The target is a DUF1617 family protein from Bacillaceae; the sequence shown may be one domain of it.

Target sequence: MKIAIENGKLVGCISVLEKLQIKGLKSIHRTRLANILIENLKRVSKEEEQLKKDHSKKDEKGEAIVIDGKYDVEDMDALKEDMDKFLKETVVIEGGDSPVFLKSVKQSLEESEVEWVGKESYDYAYLYEAFENSENPKEENK

Starting nanobody, numbered sequentially along the chain: DVQLQESGGGLVQAGGSLRLSCAASGSLDDMDIVGWWRQAPGKEREFVARILLGKWPALADSVKGRFTISIDSAENTLALQMNRLKPEDTAVYYCFAFDGGEYWGQGTQVTVSS

Predicted complex (target, then binder):
Amino acid sequence: MKIAIENGKLVGCISVLEKLQIKGLKSIHRTRLANILIENLKRVSKEEEQLKKDHSKKDEKGEAIVIDGKYDVEDMDALKEDMDKFLKETVVIEGGDSPVFLKSVKQSLEESEVEWVGKESYDYAYLYEAFENSENPKEENK
Amino acid sequence: DVQLQESGGGLVQAGGSLRLSCAASGSLDDMDIVGWWRQAPGKEREFVARILLGKWPALADSVKGRFTISIDSAENTLALQMNRLKPEDTAVYYCFAFDGGEYWGQGTQVTVSS
């Protein structure tokens, strides 16, 4: 089982996992997935920062110029285009030698009695679809 | 190991406010997650609020609009401002930190009388 999560969805997925009201082995499996997502979010956050720097005007030392705590972006439309593509890129999570923990988390999502409201309901649906897509690929074959 | 020490708990009437504080022996800015969980008698610990990677706060639905979570990097303390307290907020409140391992404080009692 493999799940793919867009860079821009990592925070929402982590939040959904945090709210699951589970304990014991199910909680260990949920925490294992959450840790994988957090480690990816660390990398994504650094890459996002670098993307902003790359689009920023540079000073005489080649460092990105900061005005009032914000990068002085040379071409905002170019940054937005790159950022949109970057946030749509996915992280692939695999169960390694044993897919048991991913199946355990999917079951916890299905069995959850949490009332997901507002933005959280969209985050829950996104994460659940990531599991559904791993079992029923959307790939358009004949 | 990170050691966590809560303070600021007590007895308050419904509608009142309290501010909880958590001092840490290690840098809270180096933690992946810092937050607050609570446990009422006979119930499981439940999520209250956390800050993810120092950038993304989240609060339980039951406390949104009433509670605010913050880090004071200069003092290396985590705070929970609790406003418009209700009797159902009565619990032991635990400071929590995570860096791959979990660190818990000893807890501070919050009692809200009707």

The structures here are computed, and so is every verdict on whether an edit raises, lowers or preserves binding; none of it has been measured.

## Step 1: L59G

L59 sits in the binder's CDR2 and makes no steady contact with the target. The edit replaces its greasy side chain with glycine, which has none.

Engineered into the parent sequence, L59G is predicted to preserve binding. G59 is as free of target contacts as L59 was, so there was probably little here to lose. The parent sequence stays unchanged.

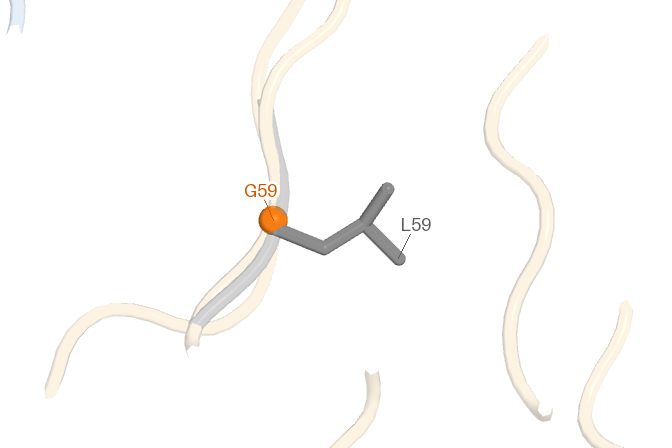
L59G in close-up, with the old side chain in gray and the new residue in orange; the target's residues would be blue, but none is close enough to be drawn. Each close-up shows one of several predicted models, with close polar atoms joined by dashes; the text follows the consensus of the predictions, so the two can differ.

## Step 2: G101N

G101 is in CDR3 and also lacks a steady target contact. Asparagine adds a small polar side chain.

Owing to G101N, the complex is predicted to strengthen. N101 itself still touches nothing steadily, but its neighbor, binder E102, gains a hydrogen bond to target T31. The edit may help indirectly, through the loop, though the contacts don't prove it. N101 is carried forward into the parent sequence.

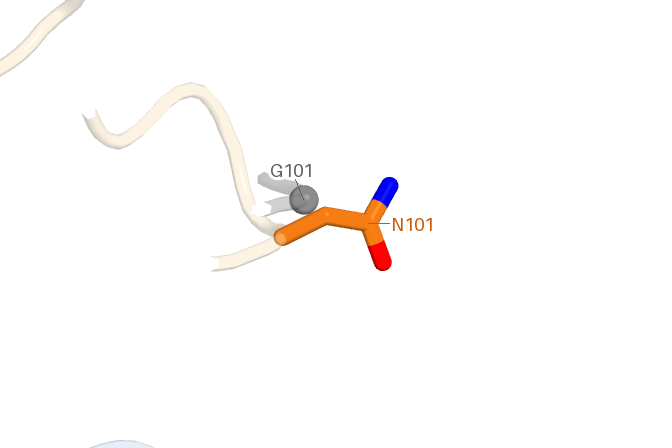
G101N in close-up, with no target residue close enough to be drawn.

## Step 3: L52W

L52, in CDR2, lies in a greasy patch formed by target V11, I14, I38 and L41. Tryptophan is also hydrophobic, but much larger.

With L52W, the binder is expected to bind far less tightly. The model finds no reliable placement for W52, so its contacts can't be read. One plausible reason is size: a patch that suits leucine may not accommodate so bulky a ring system. L52 stays.

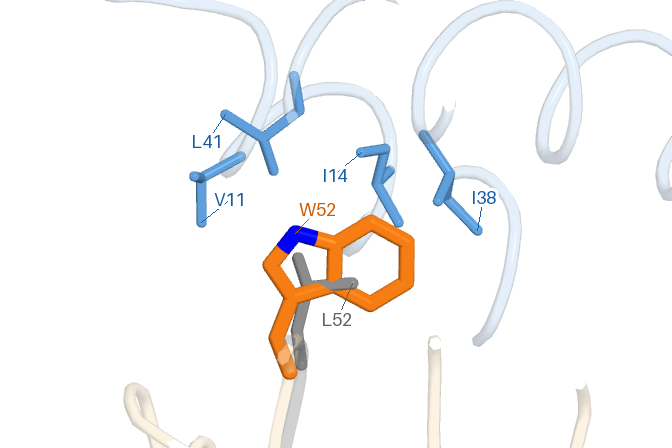
L52W laid onto the earlier design's pose, with target V11, I14, I38 and L41 drawn.

## Step 4: A58K

A58, in CDR2, has no steady target contact. Lysine puts a long, positively charged chain in place of a very small one.

The A58K variant's affinity probably sinks far below that of the parent sequence. K58 does reach target S15, but contacts disappear around it: binder I33 no longer packs against I38, R50 loses its packing on E18, and F98 comes away from N35. The larger side chain probably disturbs its neighbors more than its one new contact repays. A58 stays.

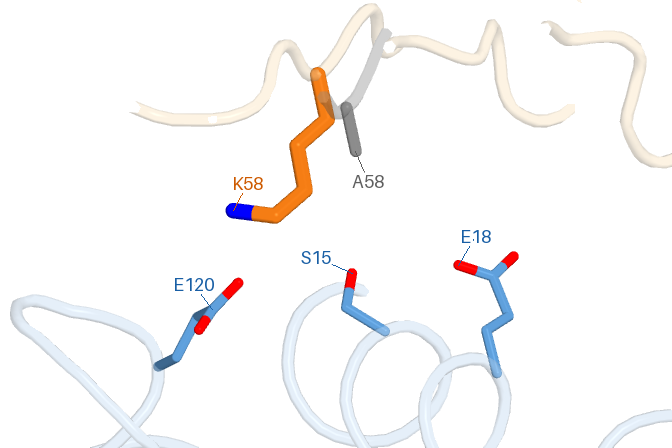
A58K in close-up, with target S15, E18 and E120 drawn.

## Step 5: L52R

This step returns to L52 and its hydrophobic neighbors on the target, V11, I14, I38 and L41. Arginine is long and positively charged.

L52R appears strongly detrimental to binding, by prediction. As with tryptophan, the new side chain has no dependable modelled position. Burying a charge among greasy residues is usually costly, which is a likely reason here. L52 stays.

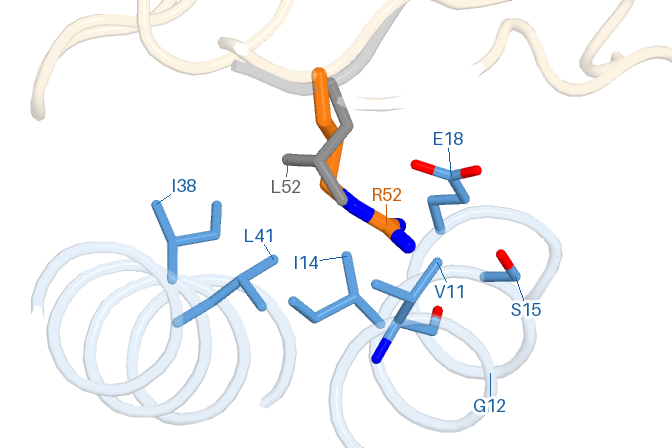
L52R laid onto the earlier design's pose, with target V11, G12, I14, S15, E18, I38 and L41 drawn.

## Step 6: D32T + R50Q

Two charged binder residues change together. D32, in CDR1, forms a salt bridge with target K42 and packs against I38, although it also sits near the like-charged E39. R50, in CDR2, forms a salt bridge with target E18, packs against it, and hydrogen-bonds to S15. Threonine and glutamine are both uncharged.

Engineered into the parent sequence, D32T + R50Q is predicted to loosen binding greatly. Neither new residue is placed with confidence. Neither can form a salt bridge, so the loss of charge pairing probably matters, but the step can't say which edit does more harm. D32 and R50 both stay.

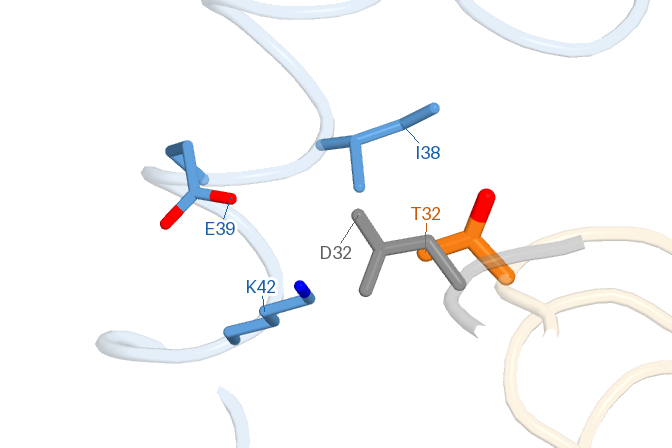
D32T in close-up, with target I38, E39 and K42 drawn.

## Step 7: K55F

K55, in CDR2, hydrogen-bonds to target S45. Phenylalanine trades a charged, polar chain for an aromatic, greasy one.

Owing to K55F, the complex is predicted to weaken greatly. F55 finds no steady contact of its own. Farther away, F98 loses its packing on T31 and I38, and E102 loses its hydrogen bond to T31. Phenylalanine's side chain can't replace the lost hydrogen bond, which may be part of the cause. K55 stays.

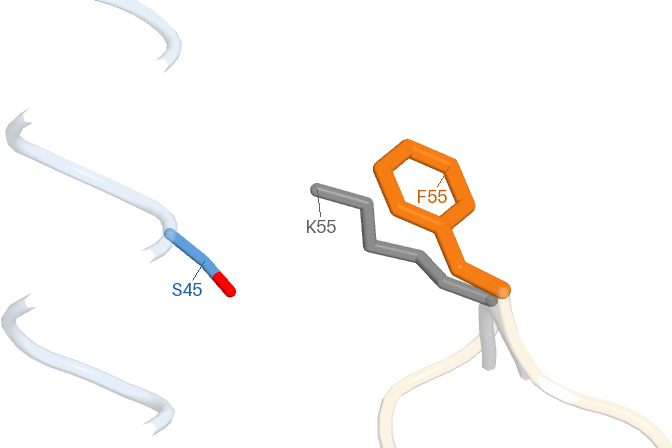
K55F in close-up, with target S45 drawn.

## Step 8: I33R

I33, in CDR1, packs against target I38. Arginine replaces that greasy contact with a long, charged side chain.

With I33R, the binder is expected to bind about as tightly as before. R33 forms a salt bridge with target E18, but the packing on I38 is gone. R50 also loses its packing on E18, F98 loses T31 and N35, and binder K64 now sits near the like-charged K19. The new charge pair probably offsets these losses. I33 stays in the parent sequence.

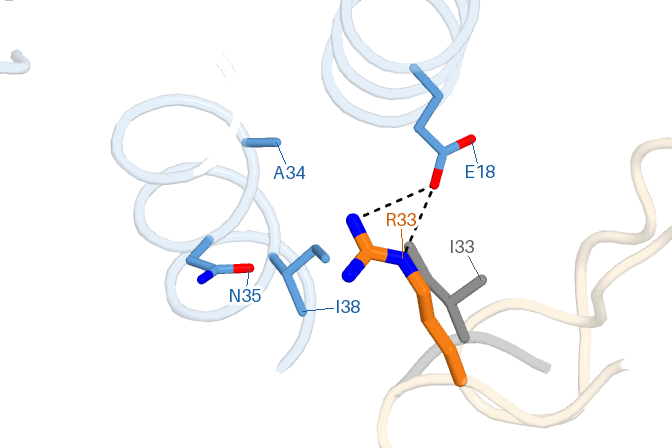
I33R in close-up, with target E18, A34, N35 and I38 drawn.

## Step 9: G100F

G100, in CDR3, only grazes target N35. Phenylalanine adds a large aromatic ring.

The G100F variant's affinity probably sinks below that of the parent sequence. F100 gets no better hold on N35 than glycine had, while I33 loses I38, R50 loses its packing on E18, and F98 loses T31. The added bulk may crowd the loop without earning a contact. G100 stays.

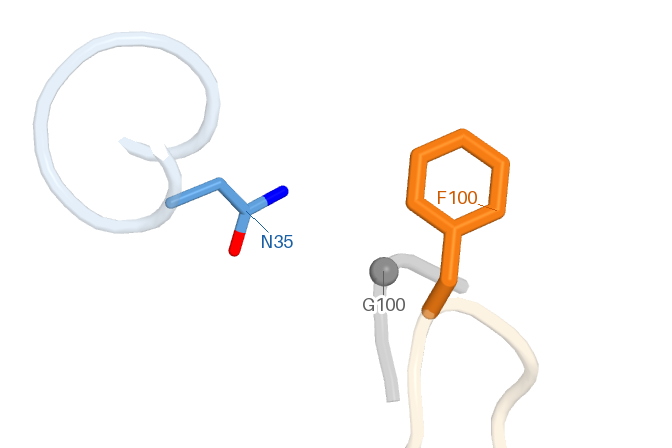
G100F in close-up, with target N35 drawn.

## Step 10: W56Y + P57I

Two neighboring CDR2 residues change. W56 packs against target V11 and L41; P57 has no steady contact. Tyrosine keeps an aromatic ring but is smaller and carries a hydroxyl group, while isoleucine is greasy and, unlike proline, doesn't lock the backbone.

W56Y + P57I appears beneficial to binding, by prediction. Y56 keeps the packing on V11 and L41, and I57 still touches nothing steadily. The contacts therefore don't explain the gain, and the two edits can't be credited separately. Both are carried forward.

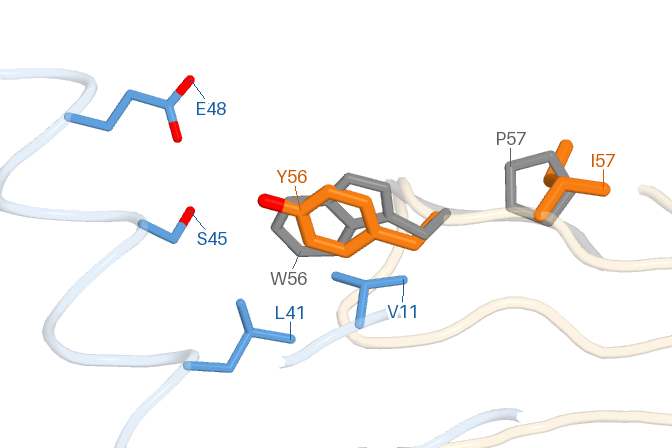
W56Y + P57I in close-up, with target V11, L41, S45 and E48 drawn.

## Step 11: L59T

L59 in CDR2 is tried again. In this parent sequence it makes marginal contact with target K19 and E120. Threonine is smaller and more polar.

Engineered into the parent sequence, L59T is predicted to preserve binding. T59 loses even those faint contacts, while binder E44 gains packing on Q21. As with glycine, little seems to depend on this side chain. L59 stays.

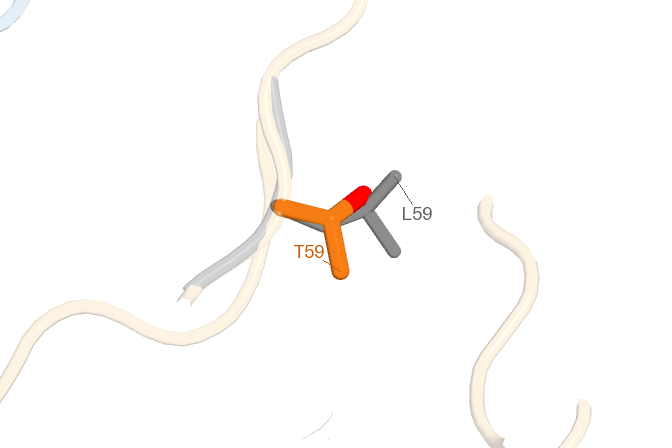
L59T in close-up, with no target residue close enough to be drawn.

## Step 12: L52V

L52 now packs against target I14, I38 and L41. Valine is equally greasy but shorter.

Owing to L52V, the complex is predicted to weaken greatly. V52 only brushes V11 and L41. Y56 gains a hydrogen bond to E48, but R50 loses its packing on E18 and D61 loses V117; D32 also moves out of range of the like-charged E39. Valine is probably too small to fill leucine's place. L52 stays.

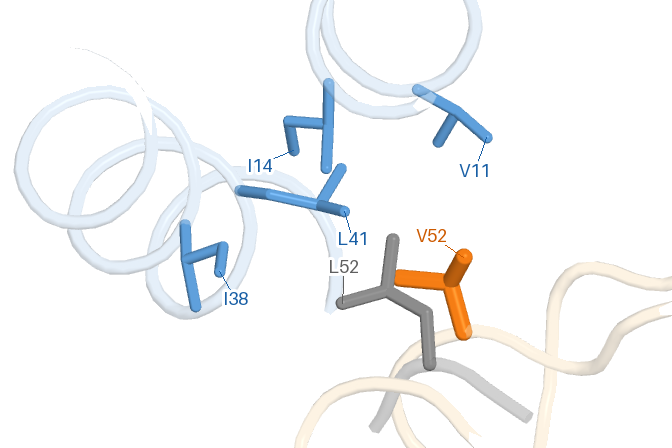
L52V in close-up, with target V11, I14, I38 and L41 drawn.

## Step 13: F98L

F98, in CDR3, packs against target T31, N35 and I38. Leucine stays hydrophobic but gives up the aromatic ring.

With F98L, the binder is expected to bind more tightly. L98 itself touches those three residues only lightly. Elsewhere, G100 gains a hydrogen bond from its backbone to N35, E102 packs against T31, and E44 packs against Q21. The smaller side chain may let the rest of the loop settle closer, though that is only an inference. L98 is carried forward.

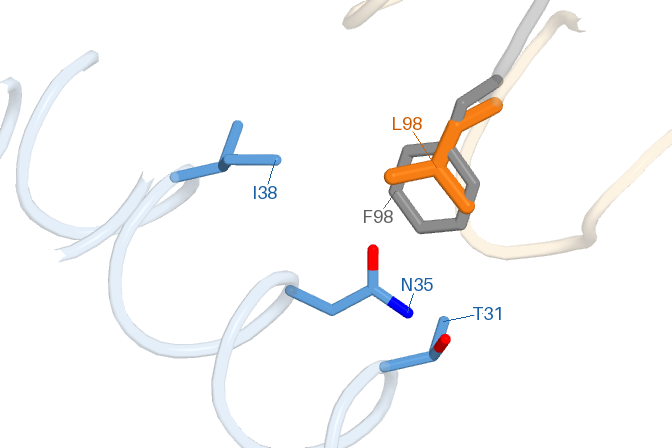
F98L in close-up, with target T31, N35 and I38 drawn.

## Step 14: L52Y

L52 again packs against target I14, I38 and L41. Tyrosine offers an aromatic ring and a polar hydroxyl.

The L52Y variant's affinity probably sinks far below that of the parent sequence. Y52 packs against V11, I14 and L41 and hydrogen-bonds to S15 and E18, yet the whole binder shifts. K55 gains a salt bridge with E48 but nears the like-charged target K52. R50 loses its hydrogen bond to S15, G100 loses its backbone bond to N35, and D32 leaves E39's vicinity. The larger side chain probably forces this rearrangement. L52 stays.

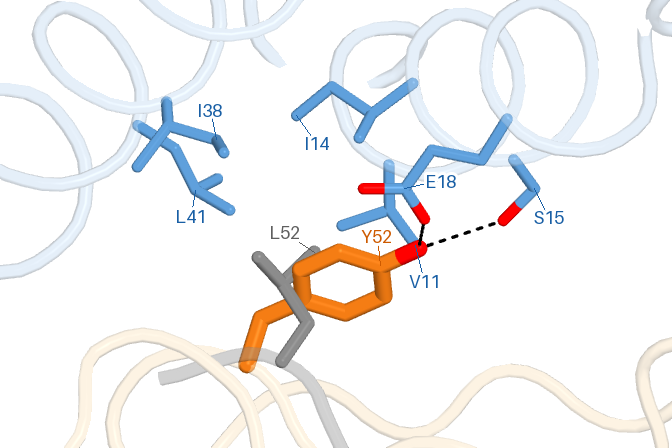
L52Y in close-up, with target V11, I14, S15, E18, I38 and L41 drawn.

## Step 15: Y56A + G100L

Y56, in CDR2, packs against target V11 and L41; G100, in CDR3, hydrogen-bonds to N35 through its backbone. Alanine removes the ring, and leucine adds greasy bulk.

Y56A + G100L appears strongly detrimental to binding, by prediction. A56 has no steady contact. L100 packs against N35 but without the backbone hydrogen bond, and E44 loses Q21. Losing the aromatic packing is a likely contributor, but the two edits can't be separated. Y56 and G100 stay.

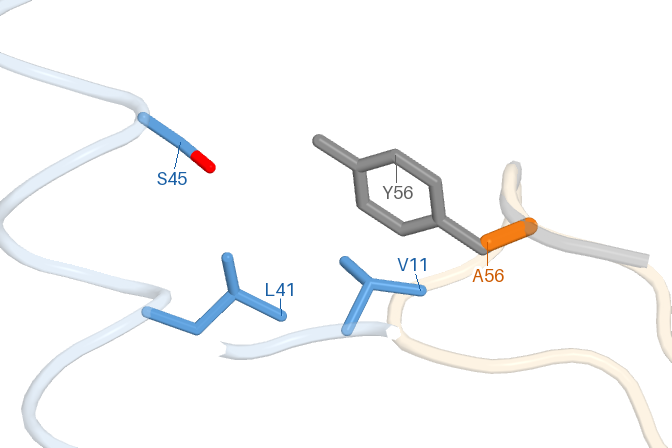
Y56A in close-up, with target V11, L41 and S45 drawn.

## The resulting design

The best design overall is the one reached with F98L. It differs from the start by G101N, W56Y, P57I and F98L, and is predicted to bind far better.

Final nanobody: DVQLQESGGGLVQAGGSLRLSCAASGSLDDMDIVGWWRQAPGKEREFVARILLGKYIALADSVKGRFTISIDSAENTLALQMNRLKPEDTAVYYCFALDGNEYWGQGTQVTVSS

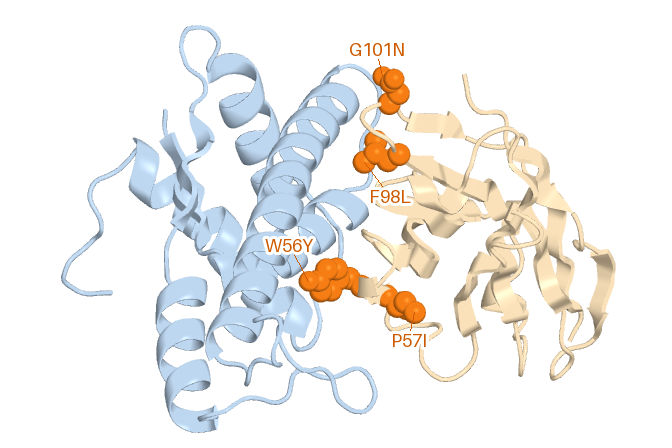
The whole final complex, with the target in pale blue, the binder in pale orange, and the side chains that differ from the start as orange spheres.

## What this target wants from a binder

The predictions favor a greasy center with charge pairs around it. Leucine at 52 is the clearest requirement: it packs against target I14, I38 and L41, and tryptophan, arginine, valine and tyrosine are all predicted to be far worse. Avoid changing its size or adding charge there.

Around that center, keep D32 facing K42 and R50 facing E18. Losing both charges together is predicted to be very costly, though neither was tested alone. Keep lysine at 55 rather than phenylalanine, and a small residue at 58 rather than lysine. At 56, an aromatic side chain against V11 and L41 looks best; tyrosine did well alongside P57I, and alanine did badly alongside G100L.

In CDR3, leucine at 98 is favored over phenylalanine, and asparagine at 101 over glycine, although neither gain comes from strong contacts of its own. Glycine at 100 looks preferable to bulk: phenylalanine is predicted to be worse, and leucine fared badly in a paired edit.

Some positions are forgiving. Position 59 accepts leucine, glycine or threonine with little predicted change, and 33 accepts either isoleucine, packing on I38, or arginine, pairing with E18. The broader lesson is to judge an edit by what it does to its neighbors as well as by the contact it adds.